# A nanobody against a bacterial DUF7662 domain: reading the interface one mutation at a time

The target is a DUF7662 domain-containing protein from bacteria, and the binder is a nanobody. The site poses a mixed chemical problem: greasy helix surface lies beside several positive charges, so a binder must bury nonpolar side chains while placing its polar groups with care. The structures and the effects on binding described here come from a prediction model; they are reasonable guesses, not measurements.

Target sequence: MPGKYEPLELYLRAVSDKKNEITLSFTDVERIIGAKLPASAMAHQAWWGNQRDTRNRPQAHAWLSAGFRVDMVNQNGANASVRFIRRTKDSLQNP

Starting nanobody: EVQLVESGGGVVQPGGSLRLSCVASRISVRRRVFAWYRQTPGNQRDWLATIGPADVTDYADSVKGRFTVSRDNAKNTVYLQMNSLRPEDTALYYCRDYKDNYWGQGTLVTVSS

Co-folded model of the target and the binder:
Amino acid sequence: MPGKYEPLELYLRAVSDKKNEITLSFTDVERIIGAKLPASAMAHQAWWGNQRDTRNRPQAHAWLSAGFRVDMVNQNGANASVRFIRRTKDSLQNP
Amino acid sequence: EVQLVESGGGVVQPGGSLRLSCVASRISVRRRVFAWYRQTPGNQRDWLATIGPADVTDYADSVKGRFTVSRDNAKNTVYLQMNSLRPEDTALYYCRDYKDNYWGQGTLVTVSS
């Protein structure tokens, strides 16, 4: 069953497994999903959180399922953006 | 049945240009995520470029500035414009639809002097 954020998941999966970092403006994210981001995404960094329990957070399900986590969010003005970092099988990285 | 058919490959001199086409049937290219890949014998397919909804794009570092992905919804076609071609760009080029994971059969590009 496709959700509002499925296009973002597919876009992130389409980035090659050699590209470890992707920055998208909030405008780009909205273009990808075909809808406006909710007020919470604009106002609260927590909306972009990487908590594993995504039952009520379909946006997080999208990027986590694509193999990414949010690393940085800039909520400043028209240049607002989000940076996704690939979660690698190299689990030698400490949390 | 869904088909993706690549065309536009050929033999070109270094420094030259080619435009590849990926014509889709039975699915719309509008709002879908498509990517271009290339493959040399004995190697994995290498990602080159992605085009997503509203033509949001991204490129591999090796082709950024030389290759441009685009789409024409009226012709149901995704394009790869390749400029400043080099011998190492010689490969079989494929397009891929991510929603249903269809691949084309590929079109051969040969860059040689």

Residues are numbered sequentially along each chain. On the target, Leu10, Tyr11, Ala14 and Ile32 offer nonpolar surface, Lys18, Lys19 and Arg31 bring positive charge, and Glu6 brings negative charge. The nanobody meets them with its three CDRs and some framework residues. Each mutant below is compared with the baseline, meaning the best design so far.

1. Entry for Pro53 to Trp, in CDR2; relative to the baseline, predicted binding deteriorates severely, so the baseline stays. Pro53 packs against the target's Ile32. For Trp53 the model settles on no reliable placement, so there are no new contacts to read. Trp is nonpolar too, so its much greater bulk is the likelier problem.

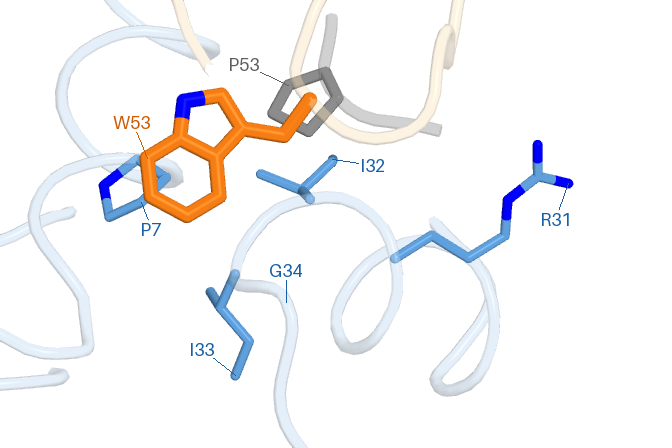
Close-up of Pro53 to Trp, with the old side chain in gray, the new one in orange and target residues, including Arg31 and Ile32, in blue. Throughout, dashed lines are the polar contacts of just the one model drawn; the description keeps to bonds found in a majority of the models.

2. Introduced into the binder, Val33 to Met, in CDR1, gives a predicted affinity that is badly compromised, and the baseline is kept. Val33 packs on the target's Leu10 and Tyr11. Met33 has no trustworthy modelled position. Both side chains are nonpolar, so the longer, more flexible Met may simply not fit where the compact Val does.

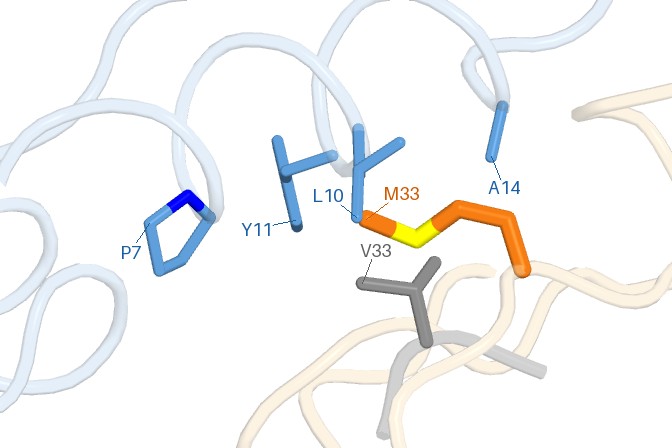
Close-up of Val33 to Met, with target residues Pro7, Leu10, Tyr11 and Ala14.

3. In simulations of the complex with the target, the Lys99 to Ile mutant, changed in CDR3, is predicted to bind far less favorably than the baseline, which remains in place. Lys99 forms a salt bridge with the target's Glu6 and also packs on Leu10. The model gives no dependable pose for Ile99. Ile is nonpolar enough for Leu10 but cannot pair with an acid, which probably leaves Glu6 unanswered.

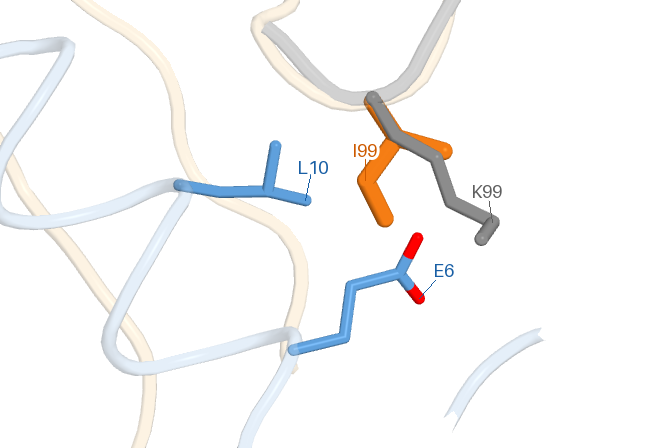
Close-up of Lys99 to Ile, laid onto the earlier design's pose, with target residues Glu6 and Leu10.

4. Introduced into this binder, Arg30 to Ile in CDR1 together with Ala54 to Gly in CDR2 is predicted to be an improvement for binding, and the double mutant becomes the baseline. Residue 30 has no steady target contact before or after. Ala54 packs on the target's Arg31, whereas Gly54 hydrogen-bonds to it through its own backbone, as does neighboring Asp55. In exchange, Trp47 and Thr50 lose side-chain hydrogen bonds to the backbone of Ala14, and Thr50 no longer packs on Tyr11. Gly's small size may let the loop backbone approach Arg31, but the two mutations arrive together and cannot be credited separately.

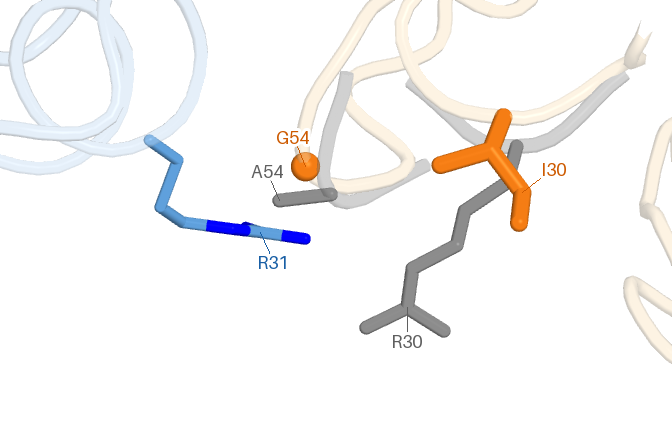
Close-up of Ala54 to Gly and Arg30 to Ile, with target residue Arg31.

5. Entry for Tyr59 to Glu, in CDR2; relative to the baseline, predicted binding improves, and Glu59 is carried forward. Tyr59 is only marginally in contact with the target's Lys19; Glu59 makes a backbone hydrogen bond to it. Elsewhere, the binder's Arg31 gains a side-chain hydrogen bond to the backbone of the target's Arg31, Trp47 regains its bond to the backbone of Ala14, and Thr50 packs on Tyr11 again. The backbone bonds from Gly54 and Asp55 disappear. Glu's negative charge looks attractive beside a lysine, but the modelled contact runs through the backbone, so the contacts do not show that the charge is responsible.

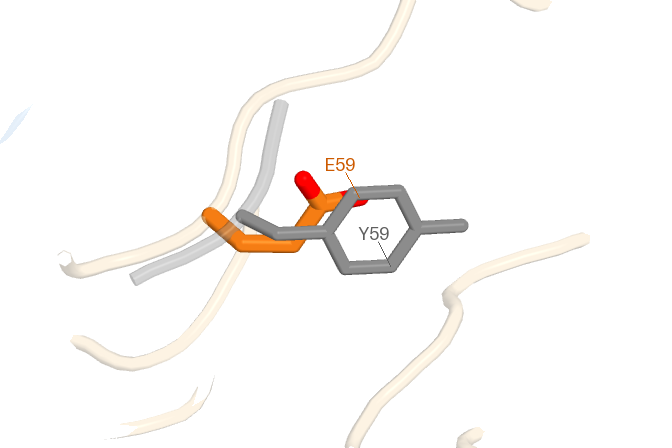
Close-up of Tyr59 to Glu, where no target residue is close enough to be drawn.

6. Introduced into the binder, Val56 to Ile in CDR2 with Tyr98 to Asp in CDR3 gives a predicted affinity that is severely compromised; the baseline stands. Val56 packs on the target's Tyr11, Asp28, Arg31 and Ile32, and Tyr98 packs on Ala14. Neither replacement has a reliable modelled position. A charged Asp is a poor match for nonpolar Ala14, which may contribute, but this pair does not separate the two effects.

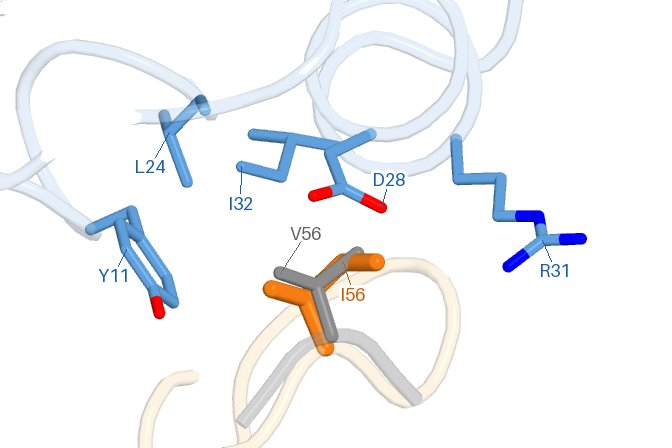
Close-up of Val56 to Ile, from the mutant that also carries Tyr98 to Asp, with target residues including Tyr11, Asp28, Arg31 and Ile32.

7. In simulations of the complex with the target, the mutant with Thr50 to Pro and Gly54 to Phe, both in CDR2, is predicted to bind far less favorably than the baseline, which is retained. Thr50 packs on the target's Tyr11 and Ala14 and hydrogen-bonds to the backbone of Ala14; Pro50 keeps only the packing on Tyr11. Phe54 does gain packing on Arg31 and Gly34, where Gly54 has only slight contact. Meanwhile the binder's Arg31 shifts its contacts to Gly3 and Pro7, and Pro53 loses Ile32. Pro lacks the hydroxyl that Thr can use for hydrogen bonding, a plausible part of the loss, though Phe54 may share the blame.

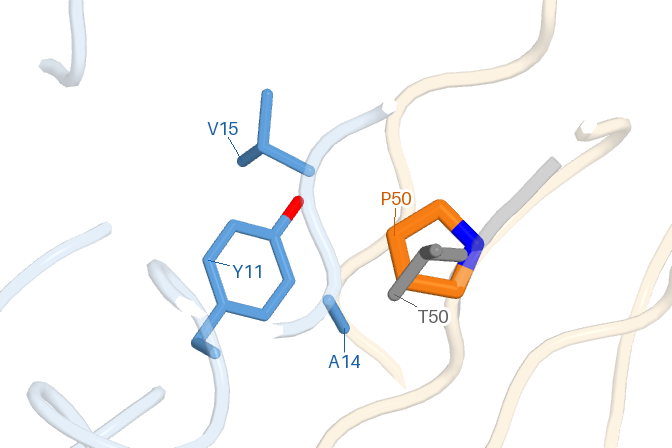
Close-up of Thr50 to Pro, from the mutant that also carries Gly54 to Phe, with target residues Tyr11, Ala14 and Val15.

8. Introduced into this binder, Pro53 to Lys, in CDR2, is predicted to be a major setback for binding, and the baseline is unchanged. Pro53 packs on the target's Ile32, while Lys53 finds no confident placement. Lys is both longer than Pro and charged, and neither trait is likely to suit a compact nonpolar contact.

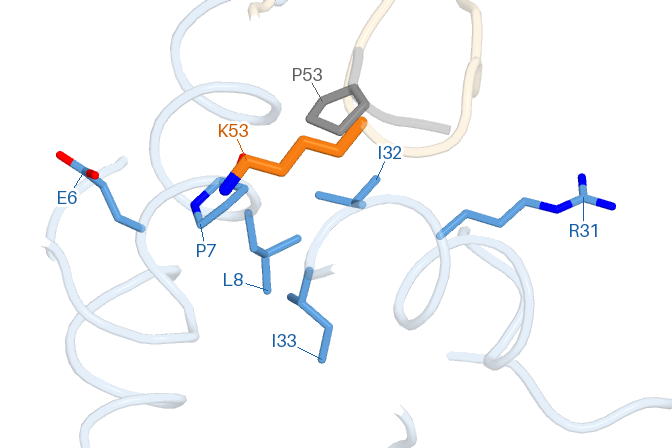
Close-up of Pro53 to Lys, laid onto the earlier design's pose, with target residues including Arg31 and Ile32.

9. Entry for Arg31 to Ile in CDR1 with Asp58 to Ser in CDR2; relative to the baseline, predicted binding deteriorates sharply, so neither is kept. The binder's Arg31 hydrogen-bonds through its side chain to the backbone of the target's Arg31 and Ile32; Ile31 has no steady contact. Asp58 packs on Lys19 and forms a salt bridge with it, while Ser58 only grazes Tyr11, Lys19 and Ile22. Ile cannot supply the hydrogen bonds, nor Ser the negative charge, so either loss could matter.

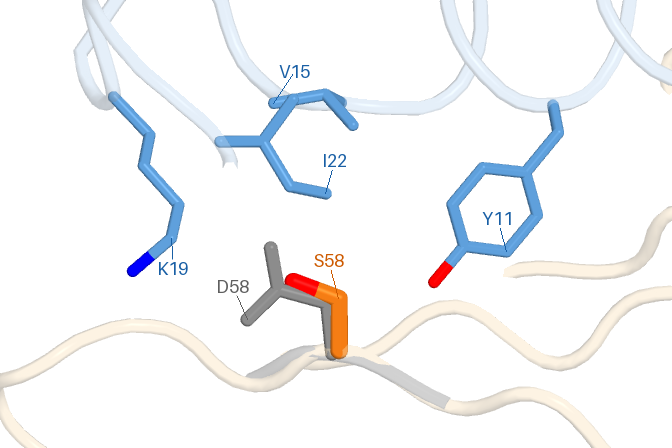
Close-up of Asp58 to Ser, from the mutant that also carries Arg31 to Ile, with target residues Tyr11, Val15, Lys19 and Ile22.

10. Introduced into the binder, Glu59 to Trp, in CDR2, gives a predicted affinity that is essentially conserved, and the baseline keeps Glu59. Both residues make a backbone hydrogen bond to the target's Lys19. The binder's Lys64 also no longer sits close to Lys19, removing a contact between like charges. That an acid and a large aromatic score alike suggests that the side chain matters little here.

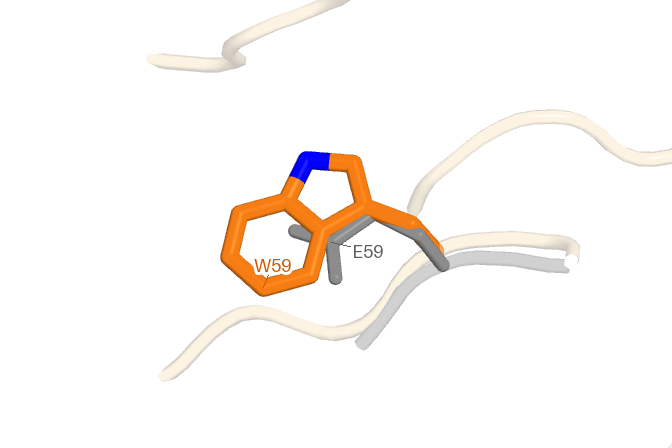
Close-up of Glu59 to Trp, where no target residue is close enough to be drawn.

11. In simulations of the complex with the target, the Gly54 to Ser mutant, changed in CDR2, is predicted to bind far less favorably than the baseline, which remains. Gly54 has only slight contact with the target's Arg31, and Ser54 has no dependable pose. The contacts do not explain so large a loss; limited room for a side chain is one possibility.

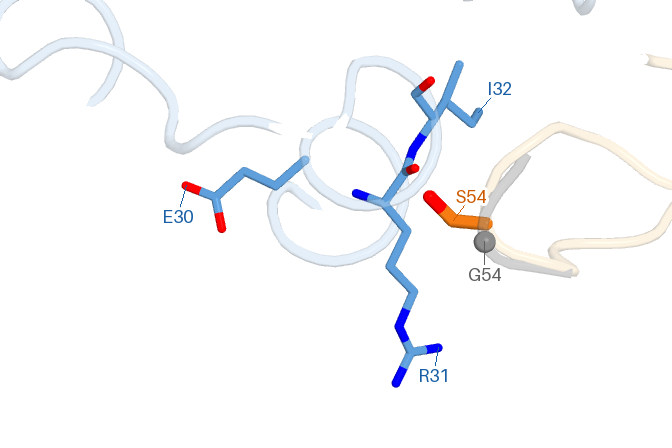
Close-up of Gly54 to Ser, laid onto the earlier design's pose, with target residues Glu30, Arg31 and Ile32.

12. Introduced into this binder, Val56 to Met, in CDR2, is predicted to be a severe setback for binding, and Val56 stays. It packs on the target's Tyr11, Asp28, Arg31 and Ile32; Met56 has no reliable placement. Met remains nonpolar, so its extra length is the more likely difficulty.

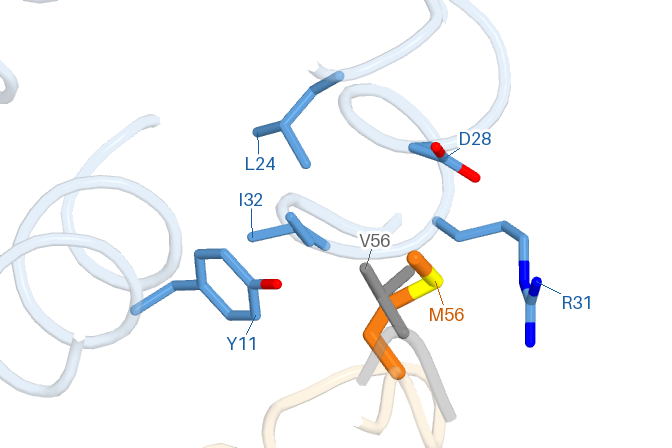
Close-up of Val56 to Met, with target residues including Tyr11, Asp28, Arg31 and Ile32.

13. Entry for Asp58 to Phe, in CDR2; relative to the baseline, predicted binding deteriorates greatly, and Asp58 is retained. Asp58 packs on the target's Lys19 and forms a salt bridge with it. Phe58 has no confident pose. Phe carries no charge to pair with Lys19, which probably accounts for part of the loss.

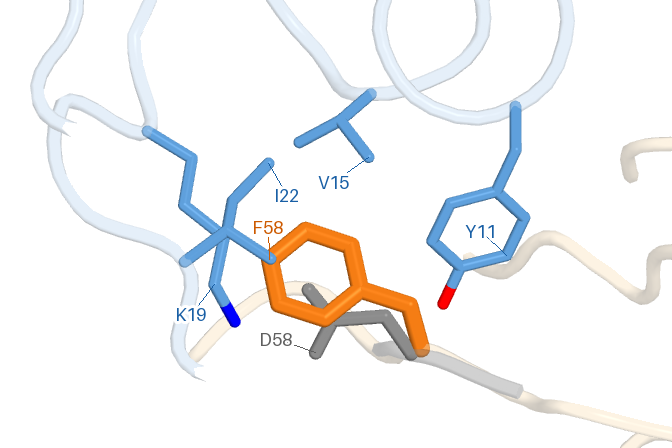
Close-up of Asp58 to Phe, laid onto the earlier design's pose, with target residues Tyr11, Val15, Lys19 and Ile22.

14. Introduced into the binder, Tyr98 to Leu, in CDR3, gives a predicted affinity that is improved, and Leu98 joins the baseline. Tyr98 packs on the target's Ala14; Leu98 packs on both Arg13 and Ala14. The binder's Tyr37 gains a side-chain hydrogen bond to the backbone of Ala14, while Trp47 and Thr50 lose theirs and Glu59 loses its backbone bond to Lys19. A smaller, fully nonpolar side chain may suit this surface better than Tyr.

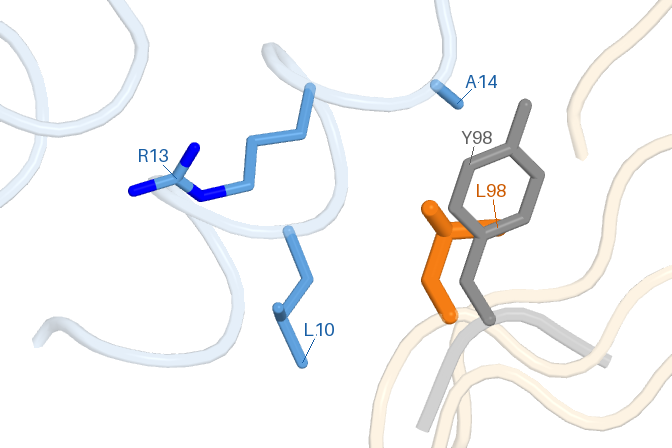
Close-up of Tyr98 to Leu, with target residues Leu10, Arg13 and Ala14.

15. In simulations of the complex with the target, the Val56 to Ile mutant, changed in CDR2, is predicted to bind less favorably than the baseline, which stays. Val56 and Ile56 pack on the same target residues: Tyr11, Asp28, Arg31 and Ile32. The contact list therefore does not explain the loss, though Ile's slightly larger size may strain a close fit.

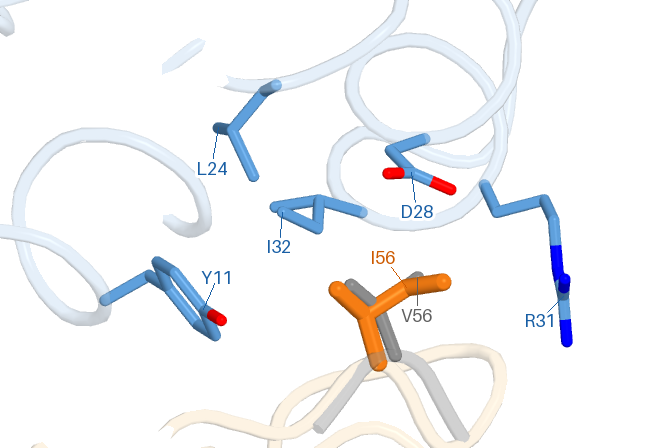
Close-up of Val56 to Ile, with target residues including Tyr11, Asp28, Arg31 and Ile32.

16. Introduced into this binder, Val56 to Tyr with Asp58 to Gly, both in CDR2, is predicted to be a large setback for binding, and the baseline is kept. Val56 packs on Tyr11, Asp28, Arg31 and Ile32 of the target, and Asp58 forms a salt bridge with Lys19. Neither new residue is placed reliably. Tyr is much bulkier than Val, and Gly has no charge to offer Lys19; either change could be harmful.

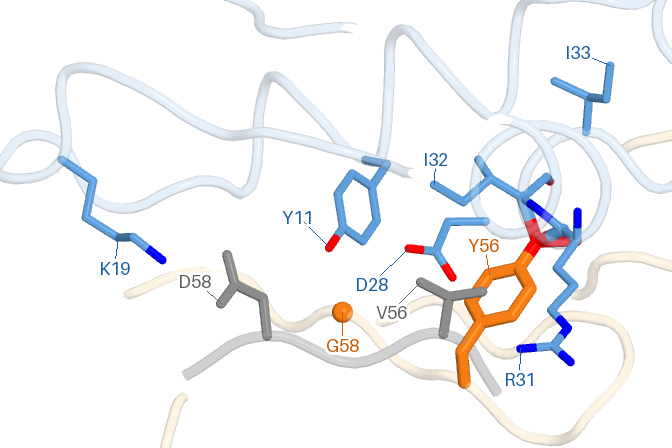
Close-up of Val56 to Tyr and Asp58 to Gly, with target residues including Tyr11, Lys19, Arg31 and Ile32.

17. Entry for Gly54 to Tyr with Val56 to Ile, both in CDR2; relative to the baseline, predicted binding deteriorates severely, and neither is adopted. Gly54 has only slight contact with the target's Arg31, while Val56 packs on Tyr11, Asp28, Arg31 and Ile32. Neither replacement has a trustworthy pose. Ile56 alone costs less against this same baseline, so bulky Tyr54 probably adds to the loss.

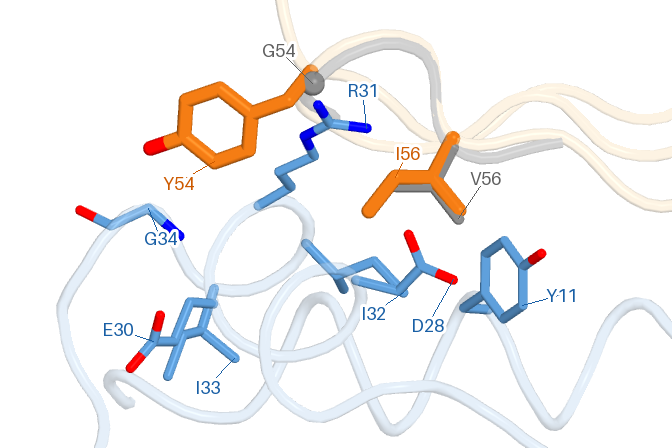
Close-up of Val56 to Ile and Gly54 to Tyr, laid onto the earlier design's pose, with target residues including Tyr11, Arg31 and Ile32.

The best design overall is the mutant reached with Tyr98 to Leu, which also carries Arg30 to Ile, Ala54 to Gly and Tyr59 to Glu. It is predicted to bind far better than the starting nanobody.

Final nanobody: EVQLVESGGGVVQPGGSLRLSCVASRISVIRRVFAWYRQTPGNQRDWLATIGPGDVTDEADSVKGRFTVSRDNAKNTVYLQMNSLRPEDTALYYCRDLKDNYWGQGTLVTVSS

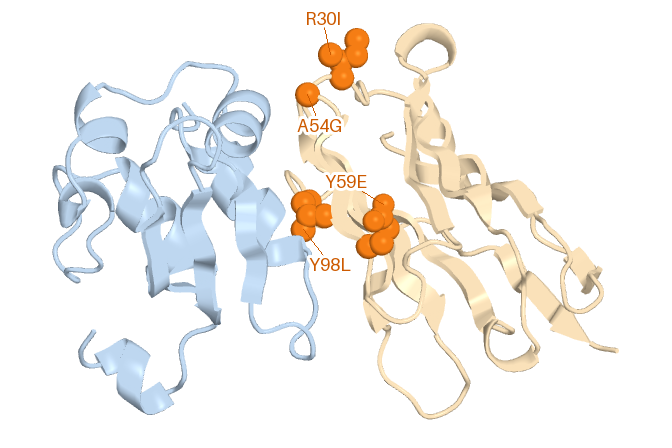
The whole final complex, with the target in pale blue, the binder in pale orange and the side chains that differ from the start as orange spheres.

What does this target want from a binder? The predictions favor compact nonpolar side chains against its greasy surface: Val33 on Leu10 and Tyr11, Pro53 on Ile32, Val56 on Tyr11 and Ile32, and Leu98 on Ala14. Longer or bulkier replacements at 33, 53 and 56 all fare worse, even when nonpolar. Charge needs a partner: Lys99 answers Glu6, and Asp58 answers Lys19. Every replacement tried at 58 removes that charge and does badly, though only Phe58 is tested alone. Thr50 and the binder's Arg31 appear useful, but each is changed only alongside another residue, so their own worth is less certain.

At position 54 the predictions favor Gly. Ser alone is much worse, and Phe and Tyr fare badly in pairs; the gain over Ala comes with a second mutation. Position 59 is more forgiving, with Glu and Trp about equal. Framework residues also take part, with Trp47 packing around Ala14 and Lys19 and Asp46 pairing with Lys18, but neither is tested by mutation. The main things to avoid are added bulk at the tight CDR2 contacts and the loss of a charge that has a partner on the target.